The target is glutathione S-transferase from Novosphingobium sp. AP12.

Target sequence: MMQLLVPSWYPYQCLGRALDEMLGEPLARAPADANVAAEHVGEHWQFIALLDGGEPVLGTTAIGEALDRRYPTRRIIGIDPIGRAEVRAHVSRIEEMFWCLVMADMPDHPGFGRPLWNDGSGARERMLEEVPWRMDTIELFAAKRTTRFLSGELPSIADAFLAALLNTAAHQGIGPLLLRPSLQRWAAENGQGRPFTINT

Starting nanobody (VHH), numbered sequentially along the chain: EVQLVESGGGQVETGGSLRLSCQASGSISSLFVMAWFRQRPGKEREFVATIFRRSGSTTYGSSVKGRFTISRDNAKSTVYLQMNSLKPEDTAVYYCYANKGRSSSWGQGTQVTVSS

The two are predicted to dock like this:
Amino acid sequence: MMQLLVPSWYPYQCLGRALDEMLGEPLARAPADANVAAEHVGEHWQFIALLDGGEPVLGTTAIGEALDRRYPTRRIIGIDPIGRAEVRAHVSRIEEMFWCLVMADMPDHPGFGRPLWNDGSGARERMLEEVPWRMDTIELFAAKRTTRFLSGELPSIADAFLAALLNTAAHQGIGPLLLRPSLQRWAAENGQGRPFTINT
Amino acid sequence: EVQLVESGGGQVETGGSLRLSCQASGSISSLFVMAWFRQRPGKEREFVATIFRRSGSTTYGSSVKGRFTISRDNAKSTVYLQMNSLKPEDTAVYYCYANKGRSSSWGQGTQVTVSS
């Protein structure tokens, strides 16, 4: 059956929770152990993945497409060519920012075994210097919406990812650096358990 | 623990200038970003400007870009906000923010009032 493999790493826990909240019900979780991870995503690399008896589905857009096939009336990835392009564009911008937060946190993650970089050069600070620039871009496009959610009246994979981004930033102590007017309105309307829980 | 003290607020006419200061004290050797935020009457707190310790990189909110300049004096552990061409909509309480690792600190705020 369809199962979500969620690493213990906080950013991916935030994304897993946001996917549950987007759907209005929890996705089944795959057992997390070293052998399952090594078989699907590699021994030293941790990703969120959707498992459904075949090849693992990696990447937020790809997971969104697989969920959209399973829940066709939820409009998880958009409903027409323009809407689908809009959802994917939001995901792309948010994913780039999310990766900066993941990489900033990576040296401290005890379960990773061997950090990708551990040079003491201020790598965390350098990843976090991307935050204001990338948030300005995310804000620019979020400000153009005419709908409750980023791309419609129902939450899409883009909204789940935005919720995960905001909660990850809060956990990293940098939530205020993400404050922008359209994103604050989005969080006020959609982040009070309807459907997302956003910690600020 | 980091303590932040703002100063330099006050009343100024439209088109005028003010310079805000924020002095950091305490465990400040590992601060990596300082910033200014503001809260206008009836509005939520909003981003104004950031400055990063290592690079000196700065960013600005769209409503103040070109008019405000953030700067630092590392010897004094102080960050400044030079506010030029002030408008009535710049009237707000201005807050200093600092981030140290996974913790952050806020100042108590300083009032800026721009009269017409």
């Amino acid at each position: 059956m369809m199962q979500l493999l969620v690493p213990s790493w906080y950013p991916y826990q935030c994304l897993g929770r946001a996917l549950d909240e987007m759907l209005g019900e929890p996705l089944a979780r795959a057992p997390a152990d070293a052998n399952v991870a090594a078989e699907h995503v590699g021994e030293h690399w941790q990703f969120i993945a959707l498992l459904d008896g075949g090849e693992p589905v990696l990447g937020t857009t790809a997971i969104g497409e697989a969920l959209d096939r399973r829940y066709p009336t939820r409009r998880i990835i958009g409903i027409d060519p323009i809407g689908r392009a809009e959802v994917r564009a939001h995901v792309s911008r948010i994913e780039e920012m999310f990766w900066c937060l993941v990489m900033a946190d990576m040296p401290d993650h005890p379960g990773f075994g061997r950090p990708l970089w551990n040079d003491g050069s201020g790598a965390r600070e350098r990843m976090l210097e991307e935050v204001p620039w990338r948030m300005d871009t995310i804000e620019l496009f979020a400000a153009k919406r005419t709908t409750r959610f980023l791309s419609g009246e129902l939450p899409s994979i883009a909204d789940a990812f935005l919720a995960a981004l905001l909660n990850t930033a809060a956990h990293q102590g940098i939530g205020p650096l993400l404050l922008r007017p359209s994103l604050q309105r989005w969080a006020a309307e959609n982040g009070q358990g309807r459907p997302f829980t956003i910690n600020t | 623990e980091v303590q932040l003290v703002e100063s330099g607020g006050g009343q100024v006419e439209t088109g005028g200038s003010l310079r805000l200061s924020c002095q950091a004290s305490g465990s400040i050797s590992s601060l990596f970003v300082m910033a200014w935020f503001r809260q206008r009457p009836g509005k939520e707190r909003e981003f104004v400007a950031t400055i990063f310790r290592r690079s000196g990189s700065t960013t600005y909110g769209s409503s103040v870009k070109g008019r405000f300049t953030i700067s630092r004096d590392n010897a004094k552990s102080t960050v400044y906000l030079q506010m030029n061409s002030l408008k009535p909509e710049d009237t707000a309480v201005y807050y200093c923010y600092a981030n140290k690792g996974r913790s952050s600190s806020w100042g108590q705020g300083t009032q800026v009032t721009v009269s017409s």

All structures and binding outcomes here are model predictions, not measurements.

The first step is Tyr97→Lys in the binder's CDR3, where the tyrosine hydrogen-bonds to the target's Gly173 backbone and rests against Pro176 and Leu177. The swap is predicted to be highly detrimental to binding. No reliable pose emerges, plausibly because a flexible, charged chain cannot replace a ring on this nonpolar patch.

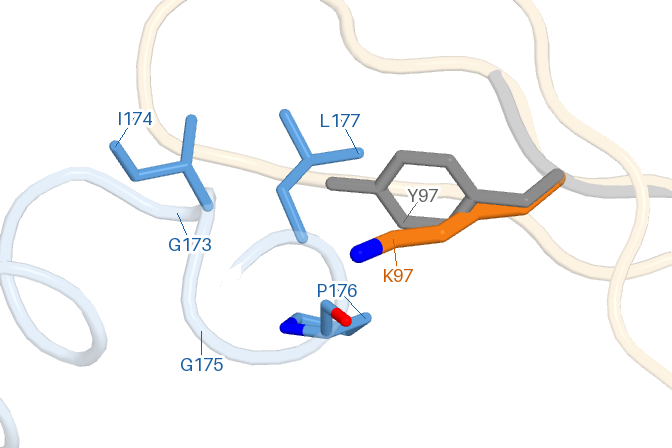
Tyr97→Lys overlaid on the earlier pose, with the old side chain gray, the new one orange and target residues Gly173 to Leu177 blue. In every panel, a dashed line is a polar contact in that particular model; the discussion ignores those that don't recur across predictions.

In CDR2, Phe52 lies against the target's Leu128, Glu129 and Pro132. Under Phe52→Ile, predicted affinity goes down. Isoleucine reaches target Glu125 and Glu129 but leaves Leu128 and Pro132, suggesting that it covers this helix less well than the ring.

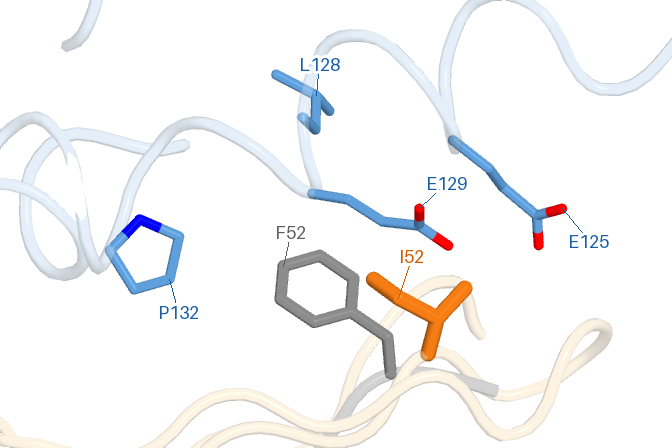
Phe52→Ile beside target Glu125, Leu128, Glu129 and Pro132.

Val33→Leu and Ser55→Gly come together. The valine only grazes target Leu177, while the serine hydrogen-bonds to target Glu129. When you put both into the binder, modelled affinity falls. Leu33 merely brushes the target and Gly55 makes no lasting contact. The missing hydrogen bond may be the cost, though neither swap is tested alone.

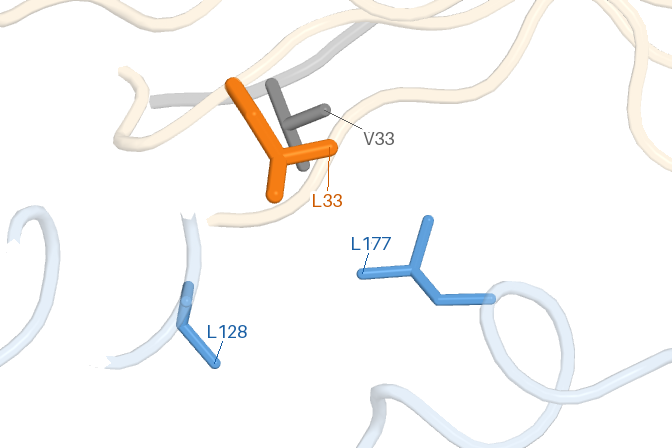
Val33→Leu with target Leu128 and Leu177.

Phe52→Arg, again replacing the ring against target Leu128, Glu129 and Pro132, is expected to give a far poorer binder than the parent sequence, which is still the starting design. The variant cannot be placed with confidence. Despite the target glutamates nearby, this position seems to need nonpolar packing more than positive charge.

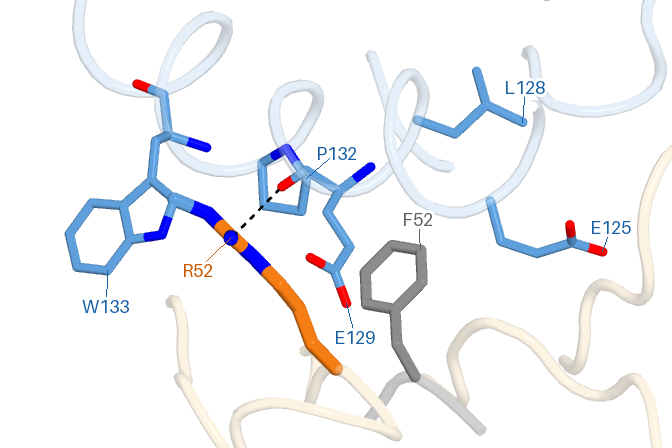
Phe52→Arg among target Glu125, Leu128, Glu129, Pro132 and Trp133.

Ser55→Glu changes the binder's hydrogen-bond partner for target Glu129. Applied to this binder, it is predicted to be detrimental. Glu55 finds no steady contact, although binder Arg53 and Arg54 gain salt bridges to target Glu125 and Glu129. As with glycine, the serine's bond is gone, and charge repulsion may add to the loss.

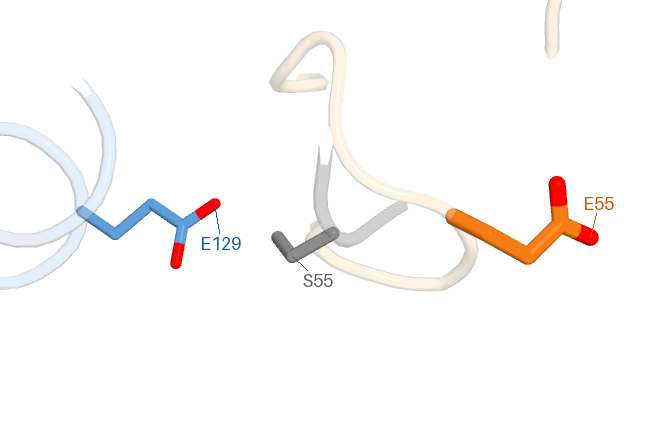
Ser55→Glu and target Glu129.

The next step pairs Phe52→Tyr, at the ring touching target Leu128, Glu129 and Pro132, with Thr59→Ile, whose threonine also meets Pro132. Under these swaps, computed affinity goes down. Tyr52 hydrogen-bonds to the target's Leu128 backbone but leaves Pro132, which Ile59 still touches. The contacts do not clearly explain the decline.

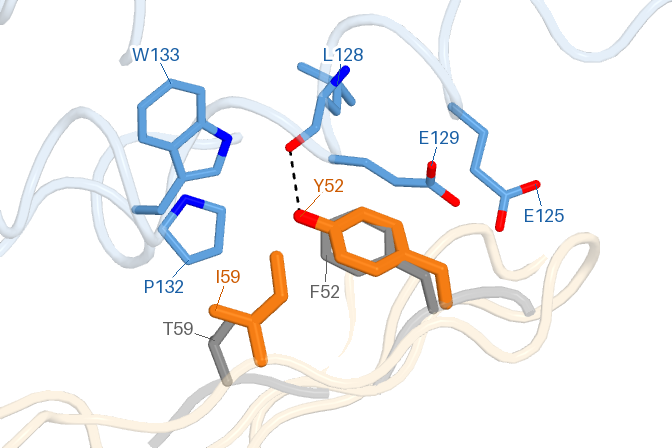
Phe52→Tyr and Thr59→Ile near target Leu128, Glu129 and Pro132.

In CDR1, Phe32 sits against the target's Arg124, Glu125 and Leu128. When you put Phe32→Glu into the binder, predicted affinity rises, and this variant becomes the parent sequence. Glu32 forms a salt bridge with target Arg124, which also gains a hydrogen bond from binder Asn99, while binder Arg53 pairs with target Glu125. Complementary charges apparently suit this end of the helix better than an aromatic ring does.

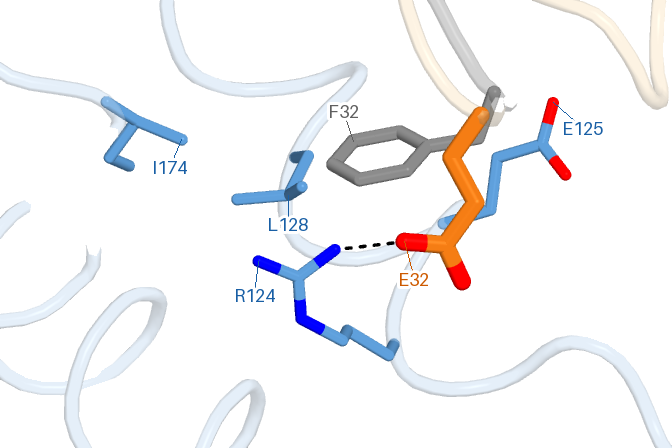
Phe32→Glu with target Arg124, Glu125, Leu128 and Ile174.

Leu31→Phe and Ala35→Leu follow. Leu31 has no steady target contact, and Ala35 scarcely reaches target Leu177. The result is predicted to be a better binder than the parent sequence, and both swaps are carried forward. Phe31 stays off the target, whereas Leu35 settles against target Pro176 and Leu177. Binder Arg45 and Phe47 gain packing on target leucines, while binder Tyr97, Arg102 and Trp106 give up some contact. Better filling of the nonpolar patch is a plausible reason, but the two swaps' contributions cannot be separated.

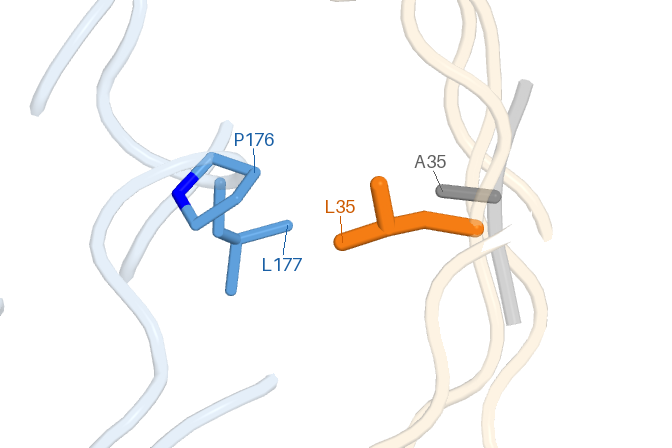
Ala35→Leu beside target Pro176 and Leu177.

Leu35→Phe replaces that leucine on target Pro176 and Leu177, together with Asn99→Gly, where the asparagine hydrogen-bonds to target Arg124 and the backbone of Gln172 and Gly173. The pair is predicted to be severely detrimental to binding. With no trustworthy pose to inspect, crowding by the ring and loss of the hydrogen bonds both remain possible causes.

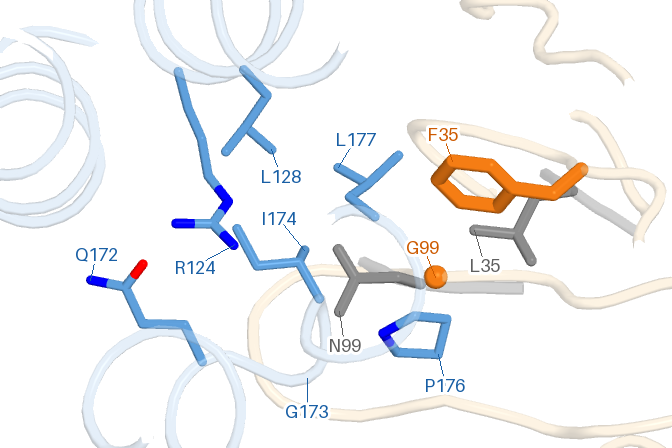
Leu35→Phe and Asn99→Gly with target Arg124, Gln172, Gly173, Pro176 and Leu177.

Leu35→Val alters the same leucine, this time alongside Arg102→Leu. The arginine forms a salt bridge with target Asp105 and a hydrogen bond with His171. Under these swaps, modelled affinity drops sharply. Val35 only skims target Leu177, and Leu102 touches target Gln172 with neither polar bond. Thinner packing and the lost charge pair could each contribute.

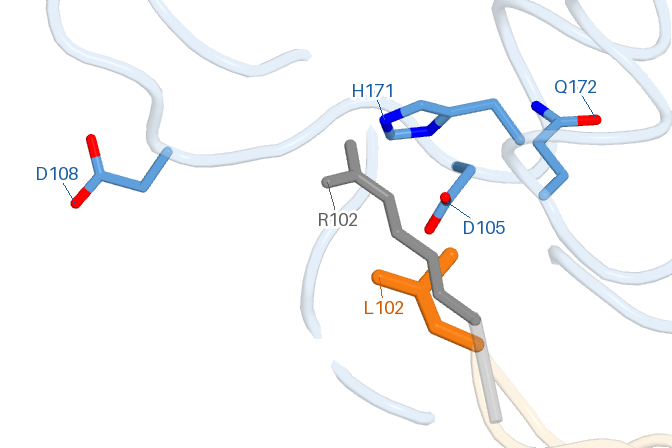
Arg102→Leu near target Asp105, Asp108, His171 and Gln172.

Phe52→Arg is then combined with Ser55→Thr, changing both the ring on the target helix and the serine bonded to target Glu129. When you put them into the binder, predicted affinity falls steeply. No dependable pose is found. Arg52 alone behaves similarly in the starting design, so it may suffice here, leaving the threonine's effect unknown.

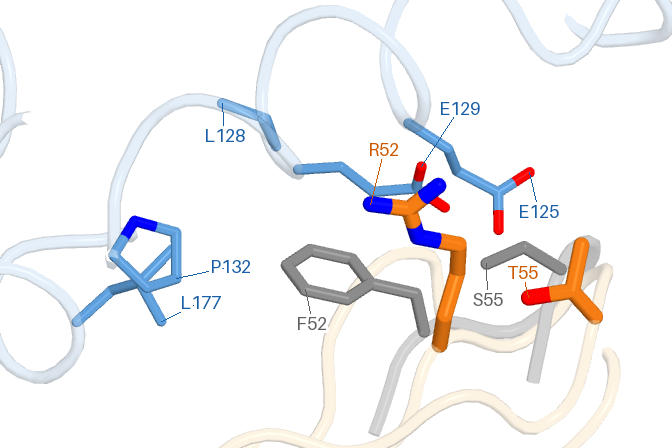
Phe52→Arg and Ser55→Thr overlaid on the earlier pose, with target Glu125, Leu128, Glu129 and Pro132.

Val33→Trp and Thr59→Gly replace a valine that now brushes target Leu128 and a threonine resting on target Pro132. This variant is expected to be a much poorer binder than the parent sequence. Trp33 reaches target Ile174 and Leu177, but Gly59 loses contact, binder Phe52 leaves target Pro132 and binder Phe37 leaves target Pro176. The bulky indole may displace neighbouring packing, or the missing threonine may loosen it.

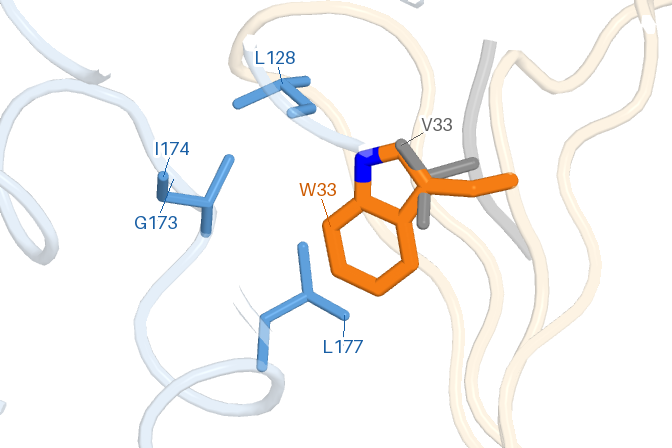
Val33→Trp among target Leu128, Gly173, Ile174 and Leu177.

Asn99→Leu changes only the side chain that hydrogen-bonds to target Arg124 and the Gln172 and Gly173 backbone. Applied to this binder, it is predicted to be detrimental. Leu99 lies against target Ile174, while binder Glu32, Leu35 and Arg45 lose some packing. Leucine is similar in size but its side chain cannot hydrogen-bond, so the amide is probably what matters.

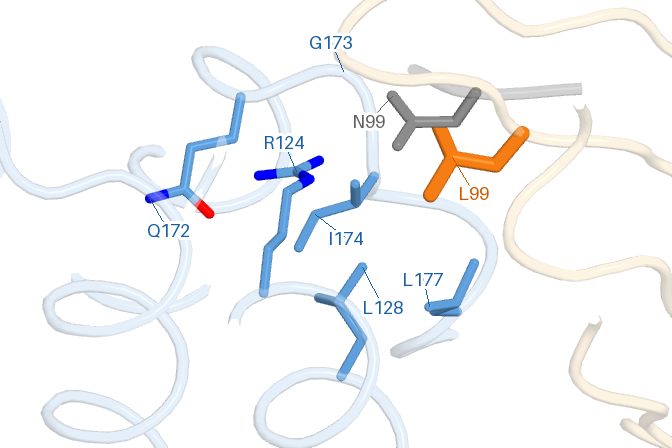
Asn99→Leu with target Arg124, Gln172, Gly173 and Ile174.

The binder's Arg54 hydrogen-bonds to the target's Gly120 backbone, touches Gly122 and forms a salt bridge with Glu125. Under Arg54→Lys, computed affinity holds about steady, and the parent sequence keeps arginine. Lys54 lacks the salt bridge but retains the other contacts and adds a hydrogen bond to the target's Ser121 backbone, which may compensate.

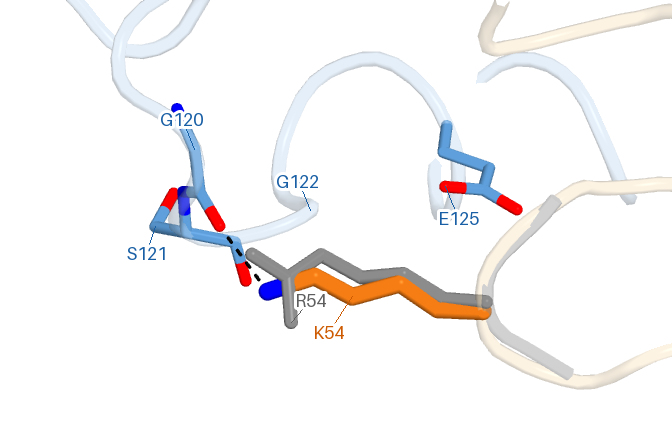
Arg54→Lys beside target Gly120, Ser121, Gly122 and Glu125.

Arg102→His replaces the arginine that engages target Asp105 and His171. When you put it into the binder, predicted affinity falls. His102 hydrogen-bonds to target Asp105 and touches Gln172 instead of His171, and binder Arg53 loses its salt bridge to target Glu125. A shorter, mostly neutral side chain is probably a weaker partner for the aspartate, which also fits the Leu102 variant.

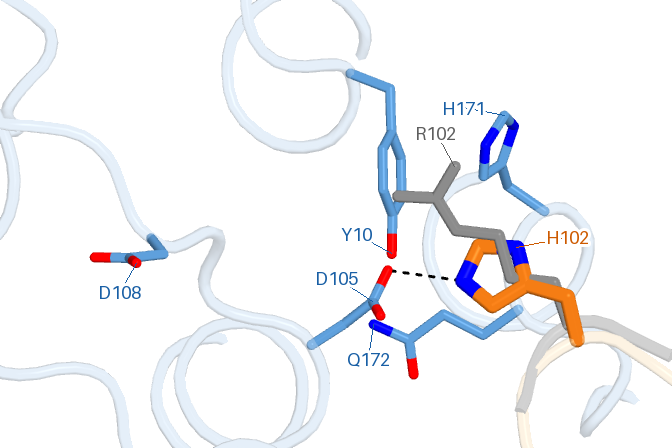
Arg102→His near target Asp105, Asp108, His171 and Gln172.

The best design carries Leu31→Phe, Phe32→Glu and Ala35→Leu. It is predicted to bind far better than the start, with a confidently modelled interface.

Final sequence: EVQLVESGGGQVETGGSLRLSCQASGSISSFEVMLWFRQRPGKEREFVATIFRRSGSTTYGSSVKGRFTISRDNAKSTVYLQMNSLKPEDTAVYYCYANKGRSSSWGQGTQVTVSS

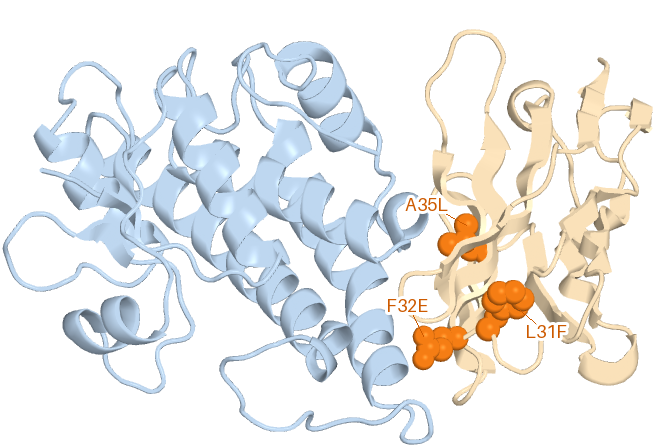
The whole final complex, with the target pale blue, the binder pale orange and side chains that differ from the start as orange spheres.

The predictions favor a binder that covers the target's Pro176, Leu177 and Leu179 with nonpolar side chains, here Leu35, Phe37, Phe47 and Tyr97. Leucine looks the best size at position 35, though every comparison there includes a second swap. Against target Leu128 and Pro132, they favor Phe52, with Thr59 alongside.

Around this packing they favor matched polar groups: binder Glu32 for target Arg124, Arg53 for target Glu125, Arg102 for target Asp105, and arginine or lysine at position 54. The binder's Ser55 hydroxyl and Asn99 amide supply hydrogen bonds worth keeping. The predictions argue against positive charge at binder positions 52 and 97, an acid at 55, and leucine at 99 or histidine at 102, and they give no support for enlarging Val33.